# Mutating a minibinder against ribonuclease VapC

The target is ribonuclease VapC from Actinomycetota.

Target sequence: MPEAVVLDAYAVLAFLDDEPGAEAVAEVLRSGEPWMTLVNLGEVAYIVECERGVEAAEEVWANLRAQERPGGGQAIRWLDVDEVLVRAAAKIKAGGGVSYADSFAAAAARILGCPVMTGDREFAVVEAAGIVVHWLPPPRVDAPVASGPMTG

Starting binder: MFRRRGEGNDVEINLRFLDELERLDAEEGLSPATIERYRAFYRRLMKELHARGLSATPEEFLAAFRAWRRQ

Modelled complex:
């Protein structure tokens, strides 16, 4: 049985950019049960827009929403951004140490009873609060250092 | 050979490319250095397409990879 996992923007971007961890995300897209919220898709979109412009962001959005796995069906499952999710995300955000967007991924994982797949170190705070994290490997040494709550 | 935006699917390209690497590794026994050389090709071509405002279908990308690999 495939195991459910929540993807955040870090995981999706690592996959799209072929960063360390891209293979783990690809395996989940092919044969796992990946979940996302539209808030985290929005984060992917604005990062792509800043880097590559609005048309690229629109393509990535459409492709992630429509991506089918080999055998049919959507690759990514989408958890509705409803009152239950928003309230759960707000509670996690109030605990501190995570961005509001990351709080949505953490809330989705809590609701679904599954891990978050990410390399974003901000999730260490969430892990300490009892949400399981499936950690992706760190970025390449000669790549720009990923942003987090604490610049390295 | 490459098309305007709106016909590309970077997600499917990545998935199909990784499938191709897996197949080649199973058939030929690729070294880690060879796998990284192929992944570097993926990153270079995608970066070039993005910089030029172009996109590829998965089939166009794989054809380019296979042609490059045969050299």
């Amino acid at each position: 049985m495939p195991e459910a996992v929540v993807l955040d923007a870090y995981a999706v971007l690592a996959f799209l950019d072929d960063e360390p961890g891209a293979e783990a995300v690809a395996e989940v897209l092919r044969s796992g049960e990946p979940w996302m919220t539209l808030v985290n898709l929005g984060e992917v979109a604005y990062i792509v827009e800043c880097e590559r412009g609005v048309e690229a962001a629109e393509e990535v959005w459409a492709n992630l929403r429509a991506q089918e796995r080999p055998g049919g069906g959507q690759a990514i499952r989408w958890l509705d951004v409803d009152e239950v999710l928003v309230r759960a995300a707000a509670k996690i955000k109030a605990g501190g140490g995570v961005s509001y967007a990351d709080s949505f991924a953490a809330a989705a994982a809590r609701i679904l009873g599954c891990p978050v797949m990410t390399g974003d170190r901000e999730f260490a705070v969430v892990e300490a609060a009892g949400i399981v994290v499936h950690w992706l490997p760190p970025p390449r040494v000669d790549a720009p250092v990923a942003s987090g709550p604490m610049t390295g | 050979m490459f098309r305007r935006r709106g016909e590309g699917n970077d997600v499917e390209i990545n998935l199909r490319f990784l499938d191709e690497l897996e197949r080649l590794d199973a058939e030929e026994g690729l070294s880690p250095a060879t796998i990284e050389r192929y992944r570097a090709f993926y990153r270079r071509l995608m970066k070039e397409l993005h910089a030029r405002g172009l996109s590829a279908t998965p089939e166009e990308f794989l054809a380019a990879f296979r042609a490059w690999r045969r050299q």

Every structure and binding outcome here is a computer prediction, not a measurement.

## N9L

The first mutant puts leucine at Asn9, a binder loop residue that rests against target Asn63 and hydrogen bonds to target Gln67. The predicted interface is less stable than that of the parent, the best design so far. The model cannot place this mutant reliably. Leucine is close to asparagine in size, but may be a poor partner for two polar amides.

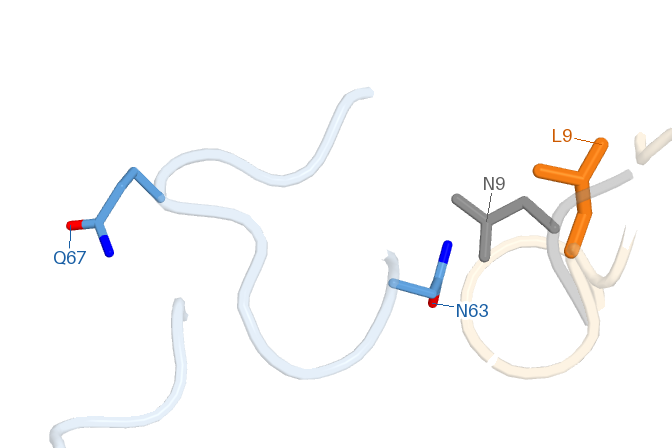
N9L, with the old side chain in gray, the new one in orange, and target Asn63 and Gln67 in blue. The close-ups each come from a single predicted structure, whose polar contacts are dashed; the discussion ignores those that don't recur across predictions.

## E12D

Glu12, in the binder's first helix, only grazes target Gln67. Carrying the shorter aspartate, the binder is predicted to bind like the parent, which stays. Asp12 forms a salt bridge with target Arg69 and binder Val11 gains a backbone hydrogen bond to target Asn63, but binder Asn9 loses its packing there. These changes may cancel.

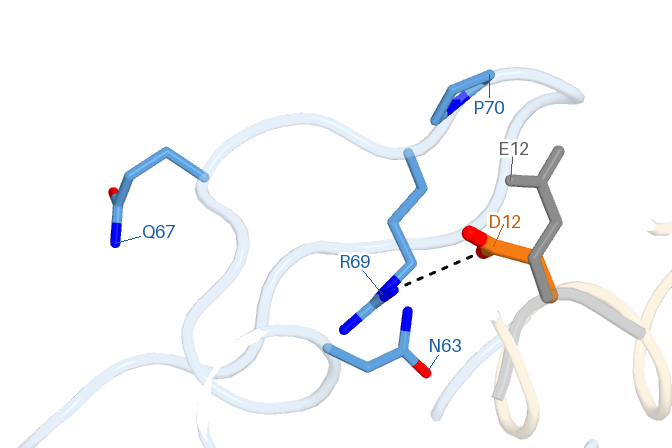
E12D with target Asn63, Gln67, Arg69 and Pro70.

## L15H

Histidine replaces Leu15, a first-helix residue nestled against target Phe15, Ala26, Leu29 and Gln67. The prediction is a looser complex, with no dependable pose. This patch is mostly hydrophobic, so burying a polar ring in it is probably costly.

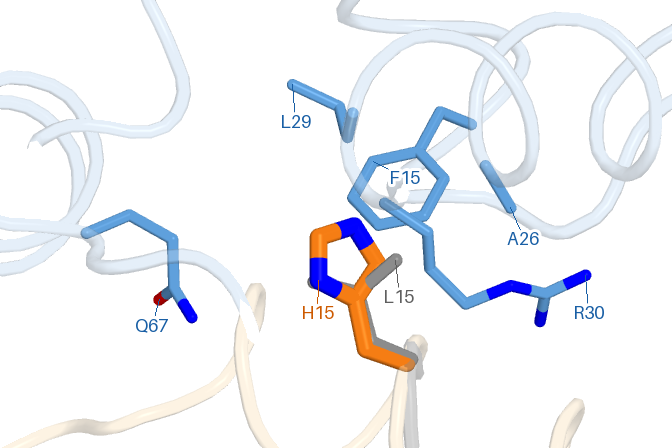
L15H laid onto the parent's pose, with target Phe15, Ala26, Leu29 and Gln67.

## R5P/N9L/L18F

In the binder's loop, Arg5 packs and forms a salt bridge with target Glu55, while Asn9 meets target Asn63 and Gln67. Leu18, in the first helix, brushes target Glu23, Ala26 and Arg30. With all three replaced, the modelled interface is less stable and its geometry uncertain. N9L, unfavorable alone, could account for this without help from proline or phenylalanine.

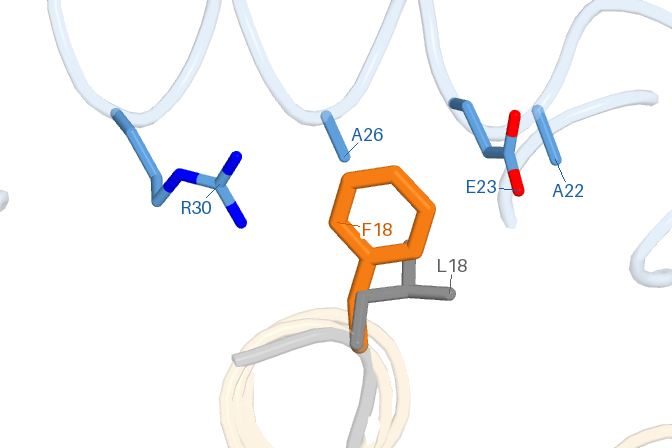
L18F laid onto the parent's pose, with target Ala22, Glu23, Ala26 and Arg30.

## E12N/D19Q/H50W

Binder Glu12 lightly touches target Gln67, and its helix-mate Asp19 forms a salt bridge with target Arg30. His50, in the second helix, packs against and hydrogen bonds to target Arg52. Carrying these three mutations, the binder is expected to bind worse than the parent. No clear pose emerges. Losing the charge at 19 or adding bulk at 50 could hurt, but the effects cannot be separated.

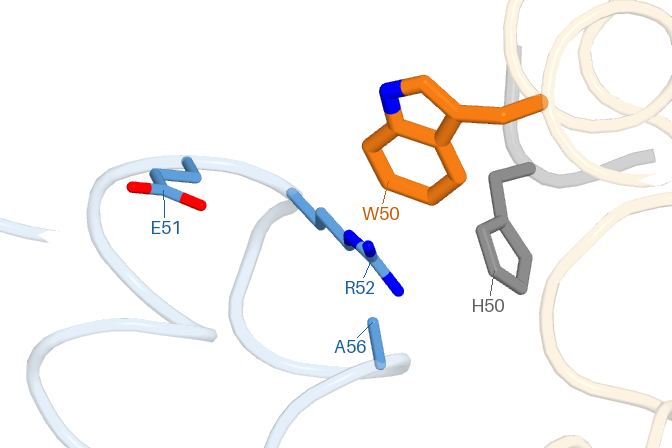
H50W with target Glu51, Arg52 and Ala56.

## R5N

This mutant trades the loop's Arg5, the salt-bridge partner of target Glu55, for a small, neutral asparagine. The model flags it as probably tighter, and it becomes the parent. Asn5 only skims target Glu55 and Glu59, while binder Asn9 gains a hydrogen bond to target Asn63. Giving up the ion pair may let the loop settle better farther along.

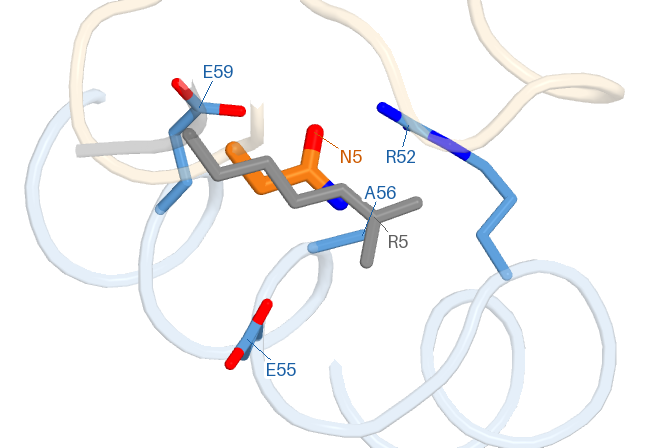
R5N with target Arg52, Glu55, Ala56 and Glu59.

## N9H/E12V/S55N

In this parent, Asn9 packs and hydrogen bonds with target Asn63. Binder Glu12 lies against target Arg69 and Pro70, pairing with the arginine's charge, and Ser55, in a later binder loop, grazes target Glu59. After the three mutations, the predicted interface is far less stable, with no trustworthy pose. Disrupted polar contacts at 9 and 12 are plausible causes, though neither is isolated.

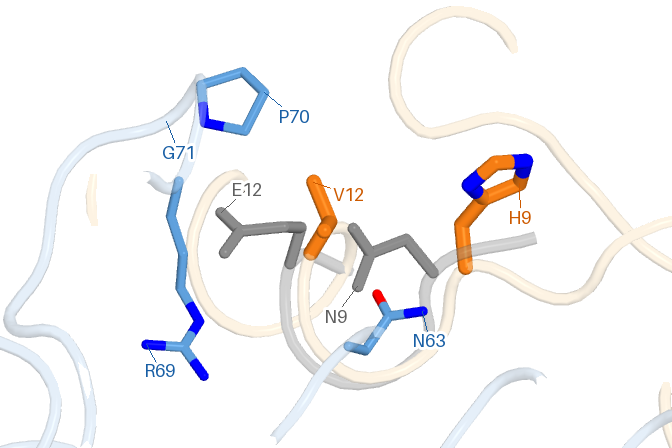
E12V and N9H with target Asn63, Arg69, Pro70 and Gly71.

## N9L

Leucine again replaces binder Asn9, whose packing and hydrogen bond now both involve target Asn63. The mutant is predicted to bind worse than the parent, and its placement is unresolved. A likely contributor is that leucine's side chain can neither donate nor accept a hydrogen bond.

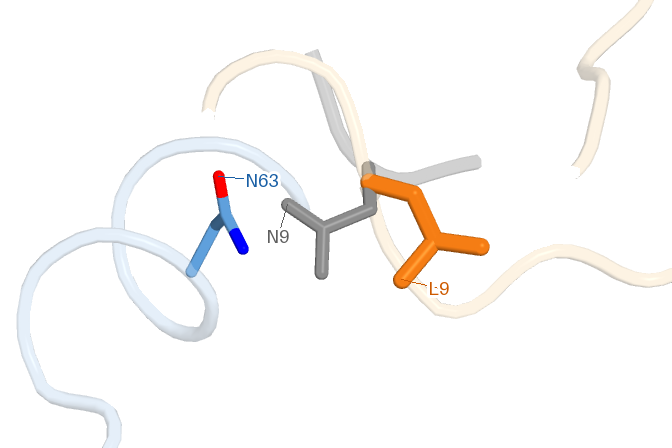
N9L with target Asn63.

## E12M/Y42R/H50K

Binder Glu12 contacts target Arg69 and Pro70. In the second helix, Tyr42 leans on target Asp18 and hydrogen bonds to the backbone of target Leu16, while His50 engages target Arg52. Changing all three gives a complex computed to be looser, without a settled pose. Methionine cannot keep the salt bridge to target Arg69, and lysine may repel target Arg52, so there are at least two suspects.

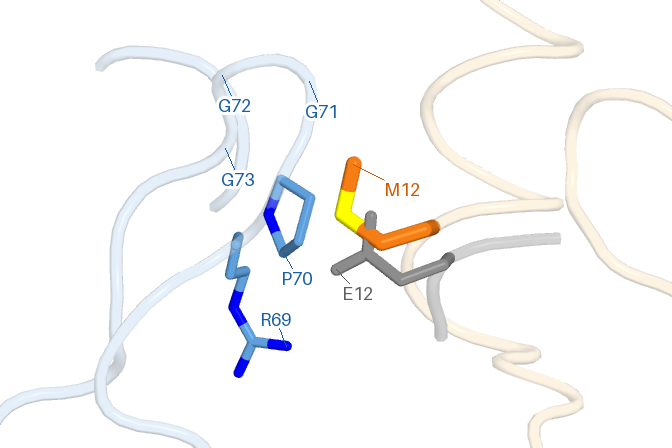
E12M with target Arg69, Pro70 and Gly71 through Gly73.

## K47L

Leucine replaces Lys47, a second-helix residue with no consistent target contact. The modelled interface is far less stable, and the binder has no reliable position. Direct contacts do not explain this. Removing a positive charge might weaken longer-range attraction to the acidic target.

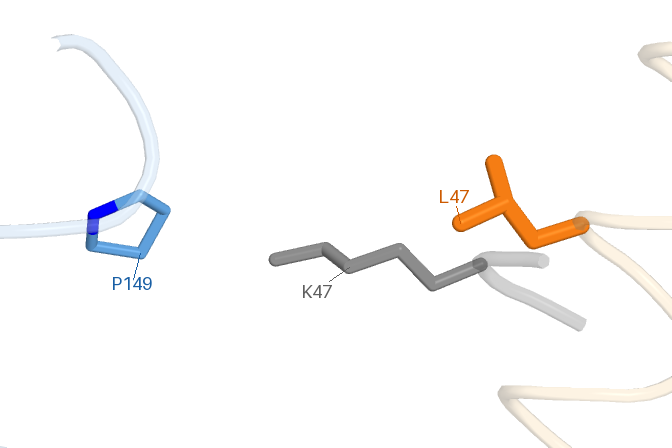
K47L with target Pro149.

## F41W/S55R/E60S

Phe41 in the binder's second helix and Glu60 in its third make no lasting target contacts, and the loop's Ser55 just reaches target Glu59. Carrying these mutations, the binder is predicted to bind better, and all three go forward.

Arg55 packs against target Glu59 and forms a salt bridge with it. Trp41 brushes target Met150, and Ser60 stays out of steady contact. Binder Asn9 and Tyr42 each lose a hydrogen bond. The new ion pair is an appealing explanation, but this mutant cannot assign the credit.

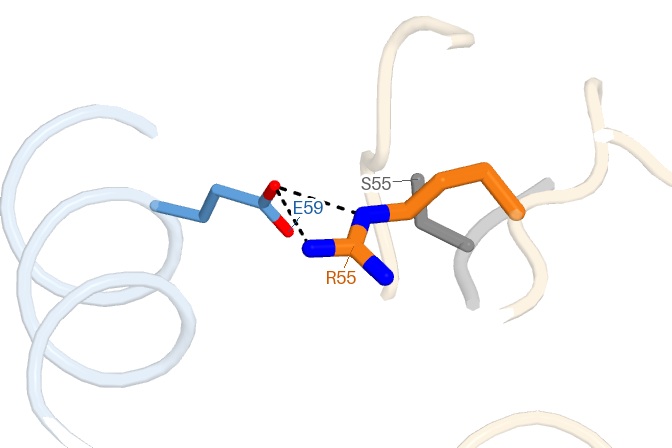
S55R with target Glu59.

## N9L

Here leucine replaces a binder Asn9 that rests on target Asn63 without a hydrogen bond. The predicted interface is far less stable, with no convincing pose. That bond therefore cannot be the whole story. Asparagine's polarity, or its ease in adopting unusual loop conformations, may be what leucine lacks in each parent.

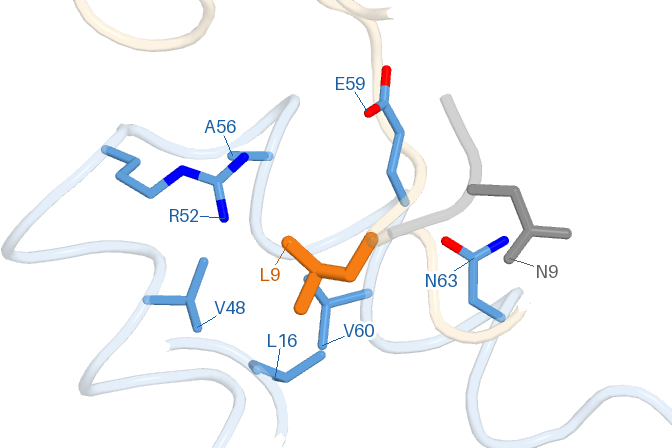
N9L laid onto the parent's pose, with target residues including Arg52, Glu59, Val60 and Asn63.

## D10S

Asp10, at the start of the binder's first helix, forms a salt bridge with target Arg52. With serine there, the model points to looser binding. Ser10 makes backbone hydrogen bonds to target Glu59 and Asn63, binder Asn9 adds one to target Glu59, and binder Glu48 meets target Met150. These additions apparently do not repay the lost charge pair.

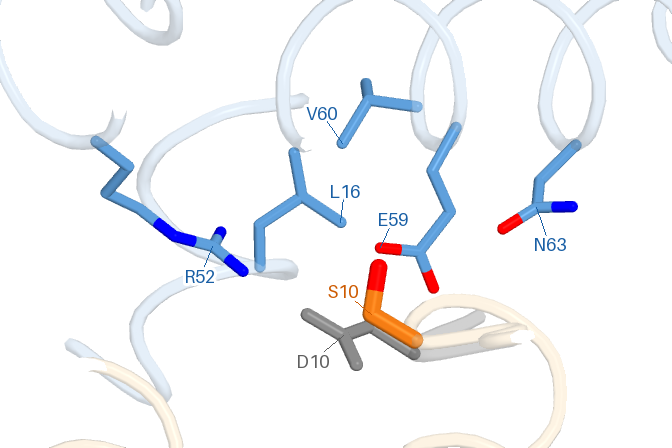
D10S with target Leu16, Arg52, Glu59, Val60 and Asn63.

## W41L

Binder Trp41, in glancing contact with target Met150, becomes leucine. The mutant is expected to bind worse than the parent. Leu41 has no steady target contact, but so faint a loss explains little. A large aromatic ring may also help support the binder's own helices.

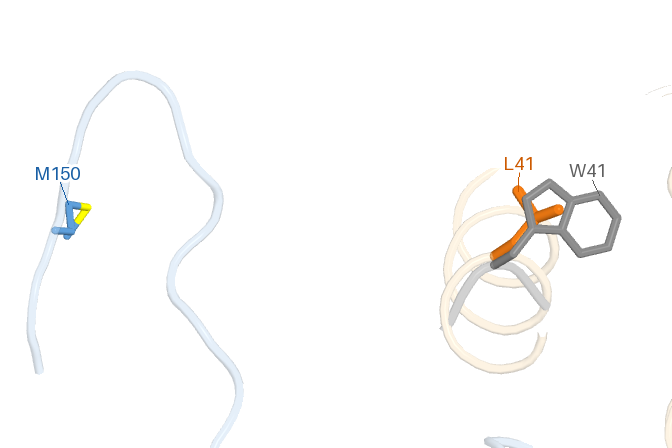
W41L with target Met150.

## R52L

The binder's own Arg52, in the second helix, has no regular partner on the target. With leucine in its place, predicted binding is looser. Leu52 finds no partner either. Binder Asn9 gains a hydrogen bond to target Asn63, binder Val11 and Glu12 gain contacts with target Gln67, and Glu12 leaves target Pro70. These shifts do not explain the result, though lost positive charge might, as with K47L.

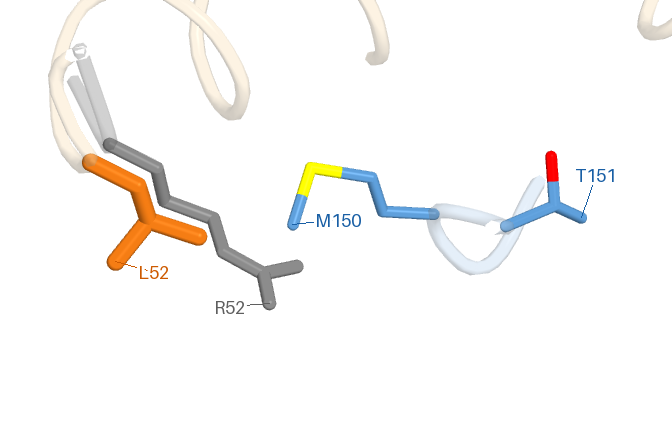
R52L with target Met150 and Thr151.

## N14Q

Asn14, in the first helix, packs against target Phe15 and hydrogen bonds to its backbone. Glutamine offers the same amide on a side chain one carbon longer. The predicted interface is far more stable, making this the new parent.

Gln14 keeps both contacts and adds a hydrogen bond to target Asp18. Binder Arg39 also gains a hydrogen bond to the backbone of target Glu19, and binder Arg55 a salt bridge with target Glu55. The extra reach probably lets one amide link two target residues.

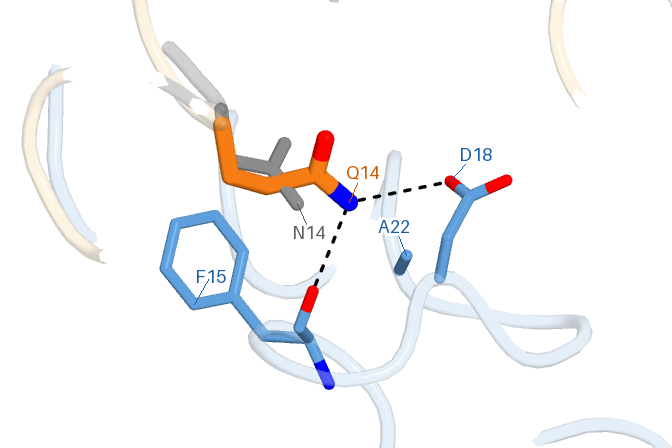
N14Q with target Phe15, Asp18 and Ala22.

## R39Y

Tyrosine replaces the second helix's Arg39, which lies against target Asp18, forms salt bridges with target Asp18 and Glu23, and bonds to the backbone of target Glu19. Carrying R39Y, the binder is predicted to bind far worse and cannot be placed with confidence. A neutral ring is unlikely to satisfy this acidic cluster as arginine does.

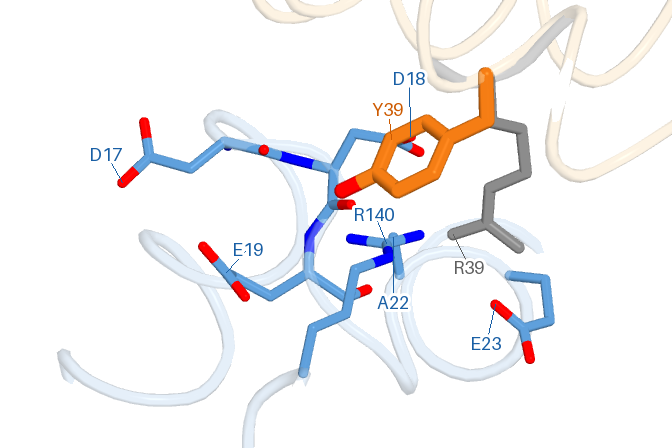
R39Y laid onto the parent's pose, with target residues including Asp18, Glu19, Glu23 and Arg140.

## Y42R

Binder Tyr42, resting on target Asp18, becomes arginine. In the model, binding is probably indistinguishable from the parent's, so the parent stays. Arg42 keeps that packing and hydrogen bonds to the backbone of target Leu16. Binder Gln14 gains packing with target Asp18, while binder Arg39 loses its bond to target Glu19, which looks like an even trade.

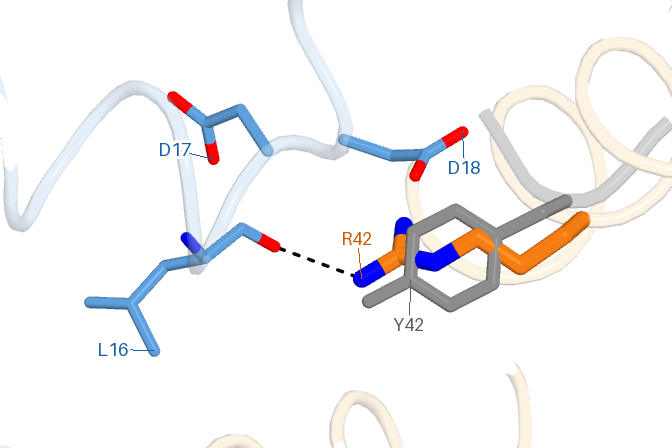
Y42R with target Leu16, Asp17 and Asp18.

## What this target wants from a binder

The best design carries R5N/N14Q/F41W/S55R/E60S. It has a confidently modelled interface and is predicted to bind far better than the starting binder.

Final sequence: MFRRNGEGNDVEIQLRFLDELERLDAEEGLSPATIERYRAWYRRLMKELHARGLRATPESFLAAFRAWRRQ

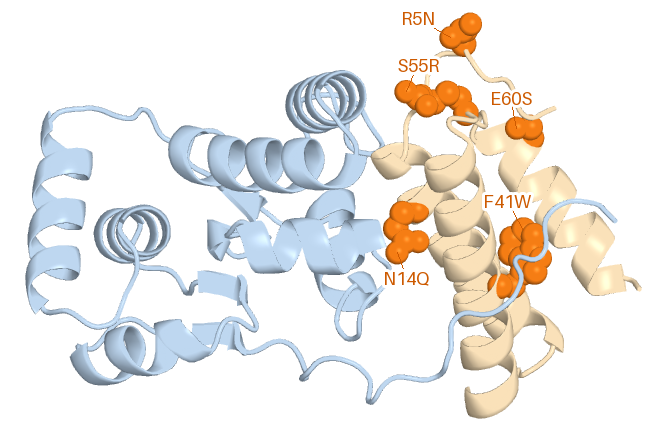
The final complex, with the target in pale blue, the binder in pale orange, and side chains that differ from the start as orange spheres.

The predictions favor a small hydrophobic center, with binder Val11 and Leu15 covering target Phe15 and its neighbors Ala26, Leu29 and Leu64. Beside it, they prefer glutamine at binder position 14, long enough to reach both the backbone of target Phe15 and target Asp18. In the preceding loop, they favor asparagine at 9, against target Asn63, and asparagine over arginine at 5.

Around that center, the favored design matches charges. Binder Asp10 pairs with target Arg52, which binder His50 also contacts. Binder Asp19 and Glu22 pair with target Arg30, and binder Glu36 with target Arg140. Binder arginines face the target's acids: 39 and 43 at Asp18, 39 also at Glu23, and 55 at Glu55 and Glu59. Of these pairings, only those at 10 and 39 are tested by single mutations. There is some latitude at binder position 12, which accepts either acid, and at 42, which accepts tyrosine or arginine.

The predictions argue against leucine at binder position 9, serine at 10, histidine at 15 and tyrosine at 39. They also disfavor leucine in place of binder Trp41, Lys47 or Arg52, so a residue with little or no target contact is not necessarily free to change.